Scientist: The target is a bacterial O-6-methylguanine DNA methyltransferase, or possibly one domain of it. The binder is an antibody Fv that sits against helices near both ends of the target chain and their adjoining loops.

The target sequence is: MDEIFKQQVYEITRLIPKGRVSTYGAIAKAVGYPNHSRHVGKAMSGCPKDVPAHRVVSSSGTLSVKEFLPKLEAEGVIIENFRIRNFKKLFWDPLTEL

The starting Fv is: VH: QVQLKESGPGLVAPSQSLSITCTVSGFSLTNKAVNWVRQPPGKGLEWLGMIASNDVTRYNSALKSRLSISKDNSKSQVFLKMNSLHTDDTARYYCARIGKMVMDYWGQGTTLTVSS VL: DIQMTQSPASLSASVGETVTITCRASGNIINKLAWYQQKQGKSPQLLVYYASTLADGVPSRFSGSGSGTQYSLKINSLQPEDFGSYYCQHFNIISYTFGGGTKLEIK

This is the structural model for those sequences.
């Protein structure tokens, strides 16, 4: 996987505010590779500890990693059956927010 | 109406410090990032740094040791501080909002002259 | 670090002419390029983002194009209000680099 791609994925992710979330597809699009959402997911699995990977979720607002639930709840995100309540309101799109 | 307005000291002696305030309206600093850009007389634009909605800061690497950007969300103000001023720091200083990853709204700018 | 080389540094043209300003990046920037117009004595204004998307309110005589390392701003049917300076800008998520600028003077 291209190192520049990974670095840009991590930098976008670091800009997601607490209590907000983005998606693998939105980050891929902002890096300039809109069809690379799976590559974003792979980059997140090995990310540095300062990268808030818990703020990146599926396009449906569903958590794919069970261990992220307490981190999101600590930020005030309400989750029901691994699905983020009010996902549209909490969605942070780097192409509109940045 | 999105607006940004810079205010600063106008004239400062060499070796002193600069403090410029960007006051914003029509958007929240909790939602949008703000850049600082300068333009020496008759010359081009130079990016100085940014502060993101979540307080992350980034700086032009050539100037990083002298720059500090901060904000007060409740006052809708962004602050630029620059230490160890030199006459080459004479420029018009702008703040600009980031939208769609570009600088979509700019302030009018404020002139800083660094002179003995 | 991506460097942006903008050309020409200055340009004179008559009303009604078509002009082209270019920007070259030292590496592939994946269309992460904007164009700004700065009229004399005024703040810069966004013209184009993502290489080719016109900002709201920008006349259709302006167009951006390019890919990879080479990008252009084209102004068809030049008008008197188009004189001033033009800047390209590469943006990398959290950092920004301006080109050196092009001063457009109307004959």
């Amino acid at each position: 996987m291209d190192e520049i791609f990974k670095q840009q994925v991590y930098e976008i992710t670091r800009l997601i505010p607490k209590g907000r979330v983005s998606t693998y597809g939105a980050i891929a699009k902002a890096v300039g590779y809109p069809n690379h959402s799976r590559h974003v997911g792979k980059a997140m699995s090995g990310c540095p500890k300062d990268v808030p990977a818990h703020r990146v979720v599926s396009s449906s607002g569903t958590l794919s990693v069970k261990e992220f639930l307490p981190k999101l709840e600590a930020e005030g995100v309400i989750i029901e059956n691994f699905r983020i309540r009010n996902f549209k309101k909490l969605f942070w799109d780097p192409l509109t927010e940045l | 109406q999105v607006q940004l307005k810079e205010s600063g000291p106008g004239l400062v002696a060499p070796s002193q410090s600069l403090s410029i305030t960007c006051t914003v309206s029509g958007f929240s600093l909790t939602n949008k990032a703000v850049n600082w850009v300068r333009q020496p007389p008759g010359k081009g634009l130079e990016w100085l740094g940014m502060i993101a909605s979540n307080d992350v800061t980034r700086y032009n690497s050539a100037l990083k040791s002298r720059l500090s950007i901060s904000k007060d969300n409740s006052k809708s103000q962004v602050f630029l501080k620059m230490n160890s001023l030199h006459t080459d720091d004479t420029a018009r200083y702008y703040c600009a909002r980031i939208g769609k990853m570009v600088m979509d709204y700019w302030g009018q700018g404020t002139t800083l002259t660094v002179s003995s | 670090d991506i460097q942006m080389t903008q050309s020409p540094a200055s340009l004179s043209a008559s009303v009604g002419e078509t002009v082209t300003i270019t920007c070259r990046a030292s590496g592939n920037i994946i269309n992460k390029l904007a164009w700004y117009q700065q009229k004399q004595g005024k703040s810069p204004q966004l013209l184009v983002y993502y290489a080719s998307t016109l900002a709201d309110g920008v006349p259709s005589r302006f167009s951006g194009s390019g890919s990879g390392t080479q990008y252009s701003l084209k102004i068809n049917s030049l008008q008197p209000e188009d004189f001033g300076s033009y800047y390209c800008q590469h943006f990398n998520i959290i950092s920004y680099t301006f080109g050196g600028g092009t001063k457009l003077e109307i004959k």

Colleague: All structures and binding effects here are computed, not measured. HC and LC mark the antibody's heavy and light chains, each numbered sequentially.

Scientist: What does LC I93L in CDR-L3 do?

Colleague: The isoleucine rests against target Q8, E11 and I12. The substitution is predicted to weaken binding. Leucine meets target L98 instead, so isoleucine's branching probably fits the helix better. The starting design remains the parent sequence.

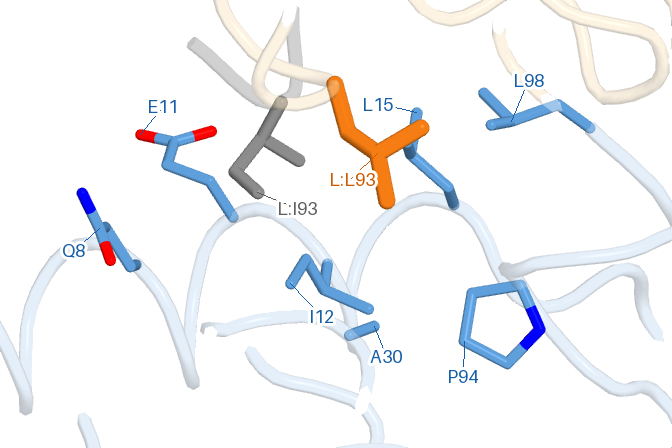
LC I93L near target Q8, E11, I12 and L98, with the old side chain gray, the new one orange and target residues blue. Only one of the repeated predictions is pictured each time, with dashes for its possible hydrogen bonds; the text goes by what most predictions agree on, which may be fewer bonds.

Scientist: And LC K32T in CDR-L1?

Colleague: The lysine hydrogen-bonds to target Q8 and the V31 backbone, and lies against V31. The modelled interaction gets much weaker. Threonine only grazes those residues, suggesting it is too short, and new contacts from LC Y50 to target A30 and G32 don't compensate.

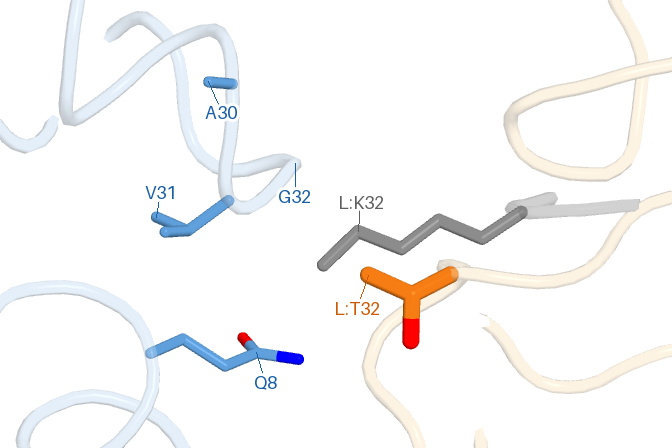
LC K32T beside target Q8 and V31.

Scientist: Suppose LC K32S comes with LC Y50V?

Colleague: Besides that lysine, this replaces a CDR-L2 tyrosine touching target L95. The predicted effect is strongly negative. Neither smaller residue keeps a steady contact, and HC N54 loses a hydrogen bond to target L15. Lost reach is plausible, though the substitutions can't be separated.

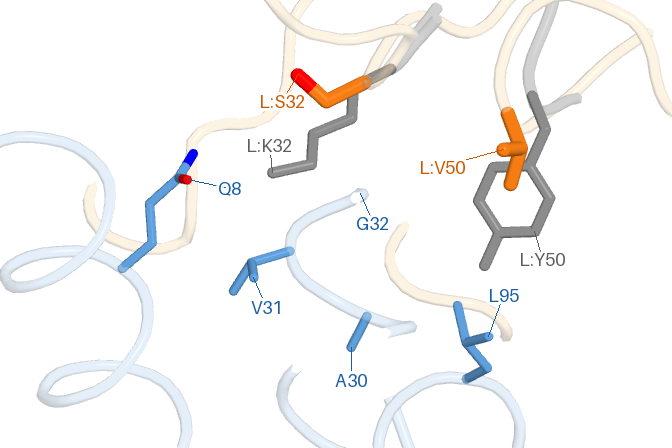
LC K32S and Y50V with target Q8, V31 and L95.

Scientist: What about LC K32L?

Colleague: Again the lysine's bonds to target Q8 and V31 are at stake. Predicted binding is essentially unchanged, and the parent sequence stays. Leucine nestles against both residues, while other contacts shift. Filling this space may matter more than charge or hydrogen bonding.

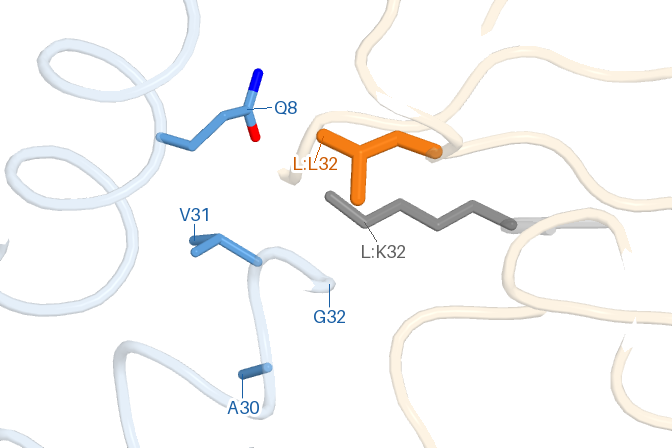
LC K32L beside target Q8 and V31.

Scientist: How does HC N54Y fare in CDR-H2?

Colleague: The asparagine hydrogen-bonds to the backbone of target R14 and L15 and touches L15 and P17. This mutant is predicted to weaken binding greatly. Tyrosine keeps everything except the R14 bond, so a compact amide probably suits this stretch of backbone better.

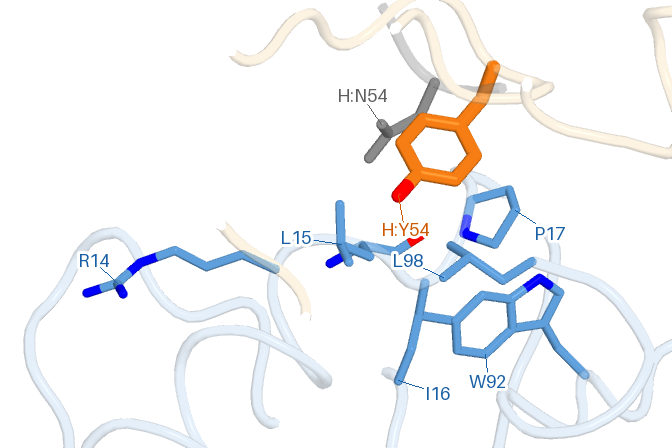
HC N54Y near target R14, L15 and P17.

Scientist: And HC N54L?

Colleague: It replaces the same backbone-bonding asparagine. The modelled interaction becomes far weaker, and the complex can't be placed reliably. Leucine is similar in size but its side chain cannot hydrogen-bond, which may be the problem.

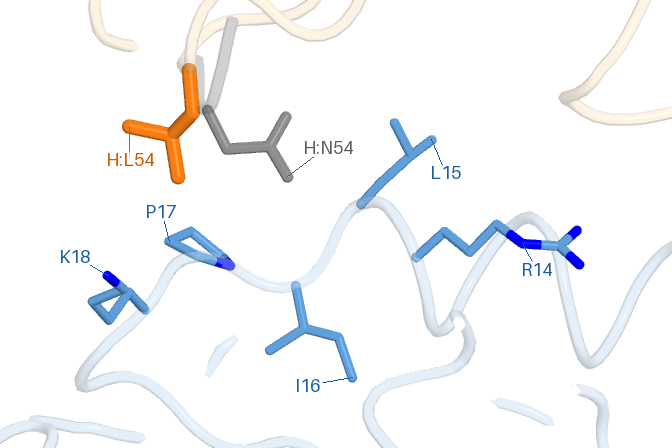
HC N54L near target R14, L15 and P17.

Scientist: What if HC N54K is paired with HC I98L?

Colleague: Along with the asparagine, this changes a CDR-H3 isoleucine that just brushes target L98. The predicted effect is sharply negative. The leucine meets target L98, but HC M101 loses its packing there and the lysine finds no stable partner. Losing the asparagine is the likelier cause, given the single substitutions.

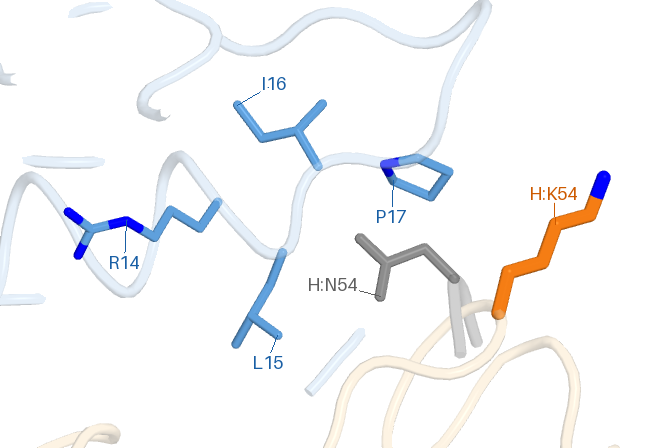
HC N54K near target R14, L15 and P17.

Scientist: And HC N54L with LC Y50H?

Colleague: The old residues meet target R14, L15 and P17, and target L95, respectively. The pair is predicted to weaken binding severely. No dependable arrangement emerges, as with HC N54L alone, so we learn little about histidine.

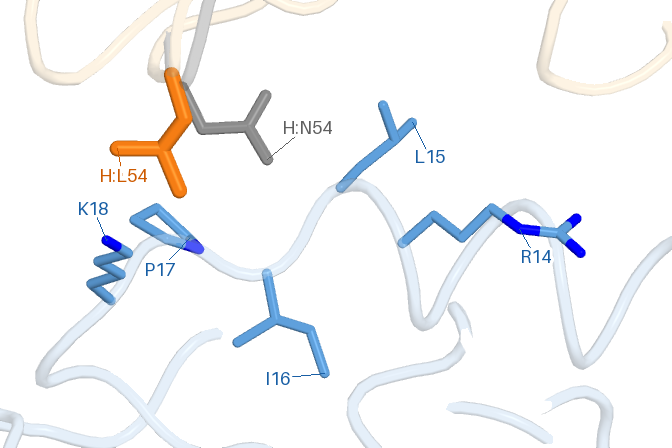
HC N54L, laid onto the earlier design's pose, near target R14, L15 and P17.

Scientist: What happens with LC K32R and LC I94F?

Colleague: The lysine bridges target Q8 and V31, and the CDR-L3 isoleucine leans on target E11. The modelled interaction gets far weaker. The binding position is uncertain, so contacts offer no explanation, though either bulkier residue might crowd the interface.

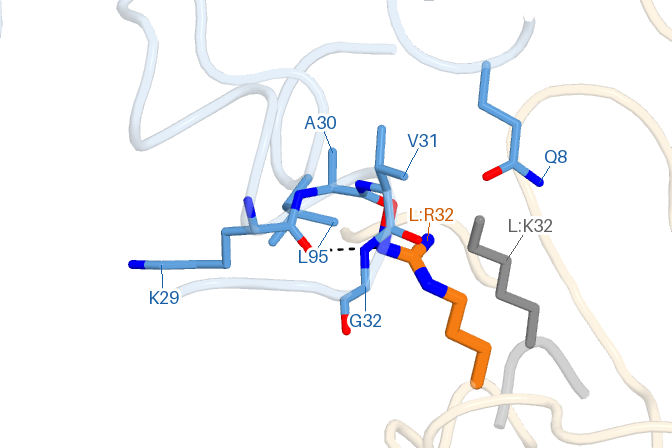
LC K32R near target Q8 and V31.

Scientist: How about HC N31R with HC S53E?

Colleague: The asparagine in CDR-H1 skims target E97, and the serine in CDR-H2 skims target P17. The predicted effect is positive, and this mutant becomes the parent sequence. The arginine forms a salt bridge with target E97, and the glutamate hydrogen-bonds to target W92. Together these seem to outweigh having like charges nearby, target R20 for the arginine and E97 for the glutamate.

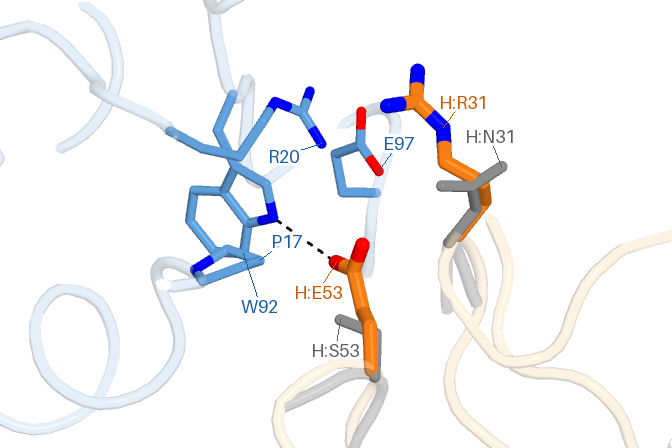
HC N31R and S53E among target P17, R20, W92 and E97.

Scientist: From there, what do HC K32I and HC G99T do?

Colleague: This lysine hydrogen-bonds to the target T96 backbone, while the CDR-H3 glycine hardly reaches target L98. They are predicted to weaken binding substantially. Both new residues make only glancing contacts, although HC E53 gains a salt bridge with target R20. The lost backbone bond may be responsible, but it isn't tested alone.

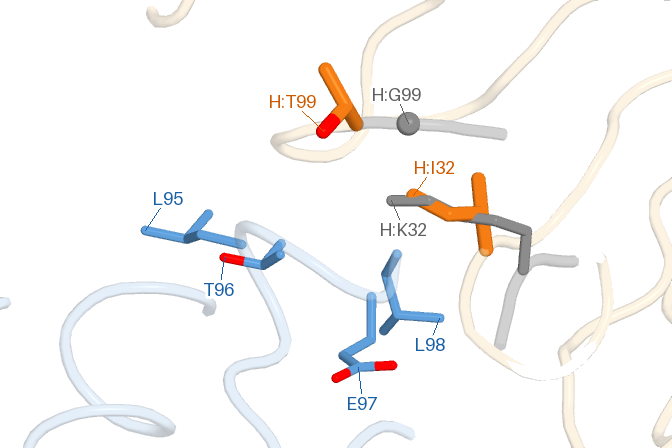
HC K32I and G99T beside target L95, T96, E97 and L98.

Scientist: And HC E53M?

Colleague: The glutamate bonds to target W92 and sits near E97. The modelled interaction gets weaker. Methionine turns to target L98, and neighbouring HC N54 loses its hold on target L15 and P17. Glutamate's hydrogen bond may help position the loop.

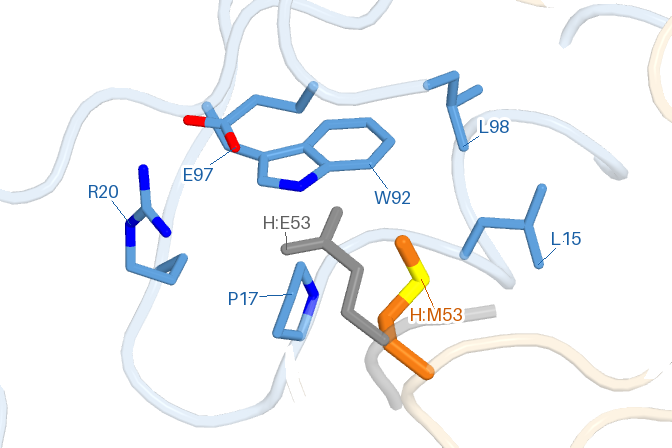
HC E53M near target W92, E97 and L98.

Scientist: What of HC R31Y with HC E53D?

Colleague: Those positions supply the salt bridge to target E97 and the bond to W92. The predicted effect is heavily negative. Tyrosine makes only faint contact, and aspartate, apparently too short for W92, keeps the like-charge proximity to E97. Either loss could contribute.

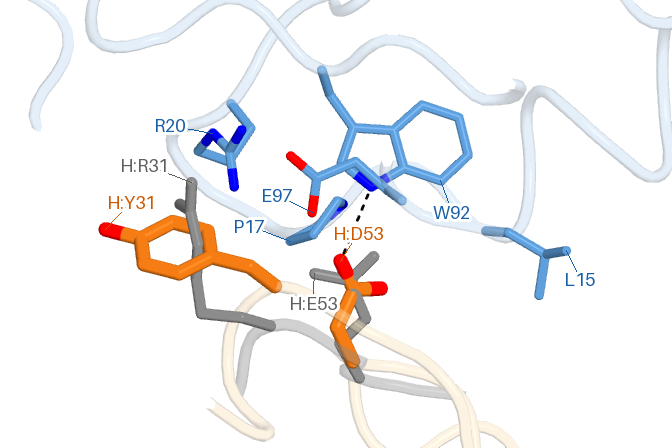
HC R31Y and E53D among target R20, W92 and E97.

Scientist: What does HC A52L do?

Colleague: This CDR-H2 alanine lightly touches target L15. The substitution is predicted to weaken binding considerably. Leucine meets target E11, while the bonds from HC K32 to target T96 and HC E53 to target W92 disappear. The extra bulk probably shifts the antibody.

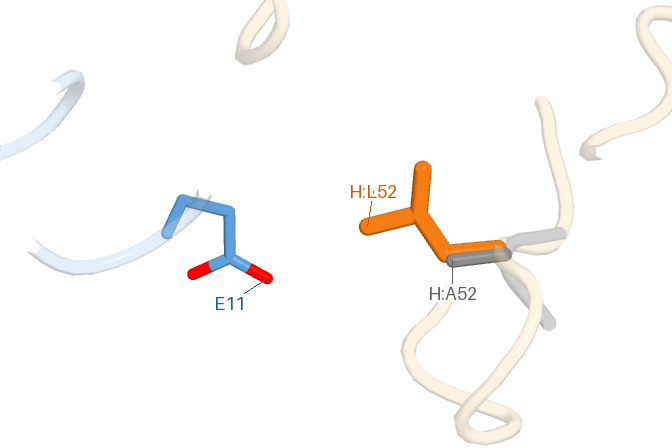
HC A52L near target E11, with the old binder laid onto the new pose.

Scientist: And HC E53N with LC I30N?

Colleague: The glutamate bonds to target W92, and the CDR-L1 isoleucine covers target G32 and Y33. The modelled interaction gets much weaker. HC N53 bonds to the target L15 backbone, HC N54 loses its own bond there, and HC R31 loses its salt bridge. LC N30 retains only Y33. Disruption on both sides is a likely explanation.

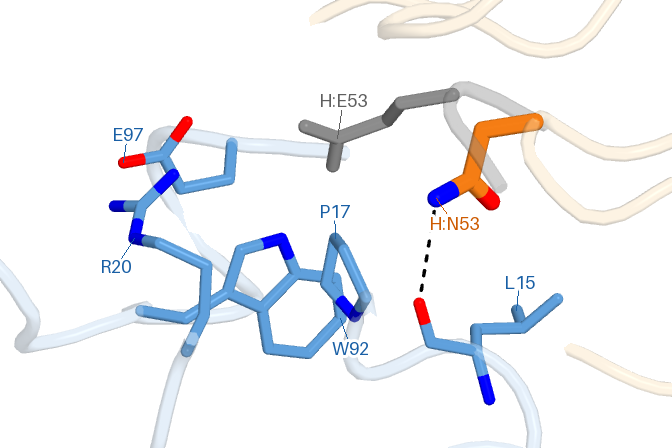
HC E53N near target L15, P17 and W92.

Scientist: How does HC G99I fare?

Colleague: The glycine has only marginal contact with target L98. This mutant is predicted to strengthen binding and becomes the parent sequence. Isoleucine merely brushes target T96 and L98, and HC R58 gains contact with target L15. Those contacts explain little, though replacing glycine might steady the loop.

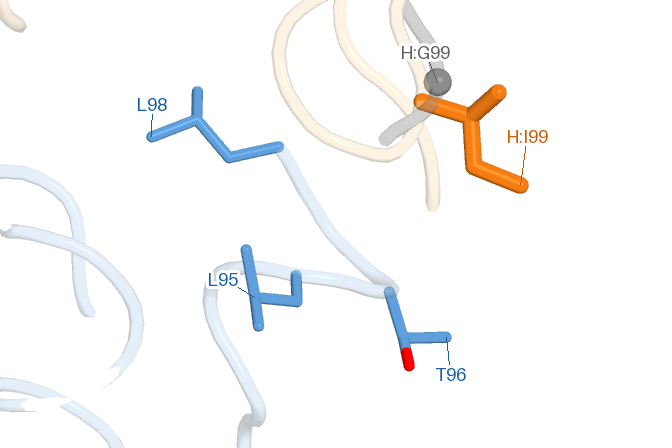
HC G99I beside target L95, T96 and L98.

Scientist: What about HC R31N with LC N92Y?

Colleague: The arginine pairs with target E97, and the CDR-L3 asparagine has a backbone hydrogen bond with target Q8. The predicted effect is negative. Both links vanish, and HC R58 and LC I30 lose contacts too. Tyrosine lies against target I4 and Q8, which apparently doesn't make up for these losses.

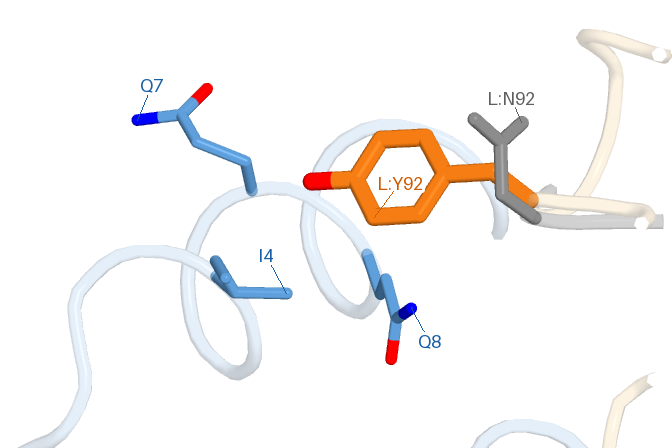
LC N92Y near target I4, Q7 and Q8.

Scientist: And HC K100R with LC Y50E?

Colleague: The CDR-H3 lysine bonds backbone to backbone with target L98, and the tyrosine now only grazes target L95. The modelled interaction gets stronger, so both substitutions are kept. The arginine's backbone bonds to both L95 and L98, and HC E53 gains a salt bridge with target R20. The new glutamate has no steady contact, and LC K32 loses its bond to target V31. A better-seated heavy chain may explain the gain, but neither substitution is isolated.

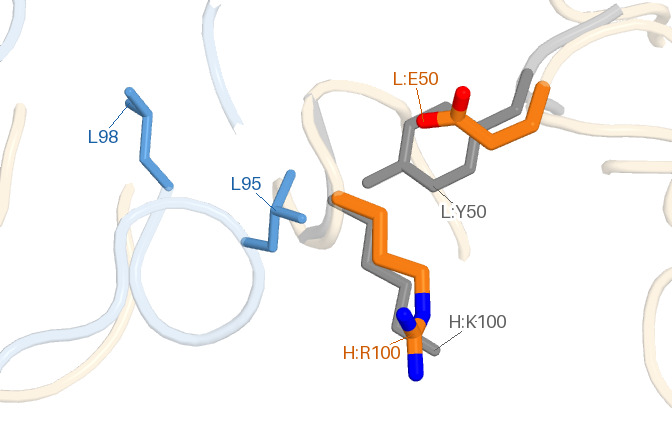
HC K100R and LC Y50E near target L95 and L98.

Scientist: Which design is best overall?

Colleague: That mutant, carrying HC N31R, S53E, G99I and K100R with LC Y50E. It is predicted to bind far more strongly than the start, and its interface is modelled with confidence.

Its sequence is: VH: QVQLKESGPGLVAPSQSLSITCTVSGFSLTRKAVNWVRQPPGKGLEWLGMIAENDVTRYNSALKSRLSISKDNSKSQVFLKMNSLHTDDTARYYCARIIRMVMDYWGQGTTLTVSS VL: DIQMTQSPASLSASVGETVTITCRASGNIINKLAWYQQKQGKSPQLLVYEASTLADGVPSRFSGSGSGTQYSLKINSLQPEDFGSYYCQHFNIISYTFGGGTKLEIK

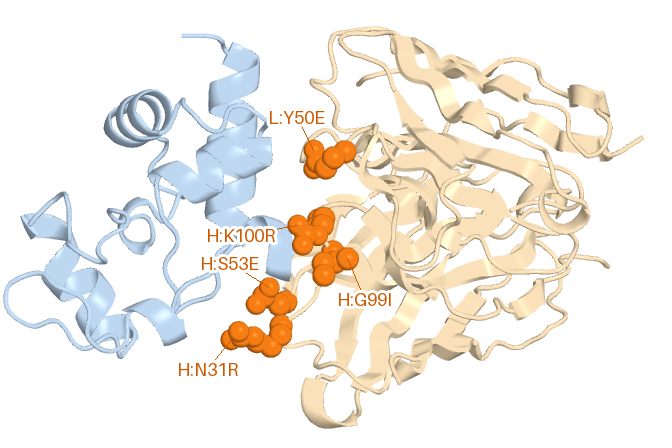
The whole final complex, with the target pale blue, the binder pale orange and side chains that differ from the start as orange spheres.

Scientist: So what does this target want from a binder?

Colleague: The predictions favor hydrogen bonds to its backbone. Asparagine at HC 54 serves target R14 and L15, lysine at HC 32 serves T96, and the backbone of HC R100 and M101 holds L98, with R100 also reaching L95. Isoleucine beats glycine at HC 99.

They also favor complementary polar side chains, with HC R31 facing target E97, HC E53 reaching target R20 and W92, and HC R58 pairing with target E11. In the light chain, I93 fits the helix at target Q8, E11 and I12, I30 covers target G32 and Y33, and position 32 accepts lysine or leucine.

The things to avoid, by these predictions, are replacing HC N54, putting a bulky residue at HC 52, shrinking LC 32 to threonine or serine, swapping LC I93 for leucine, and giving up the glutamate at HC 53.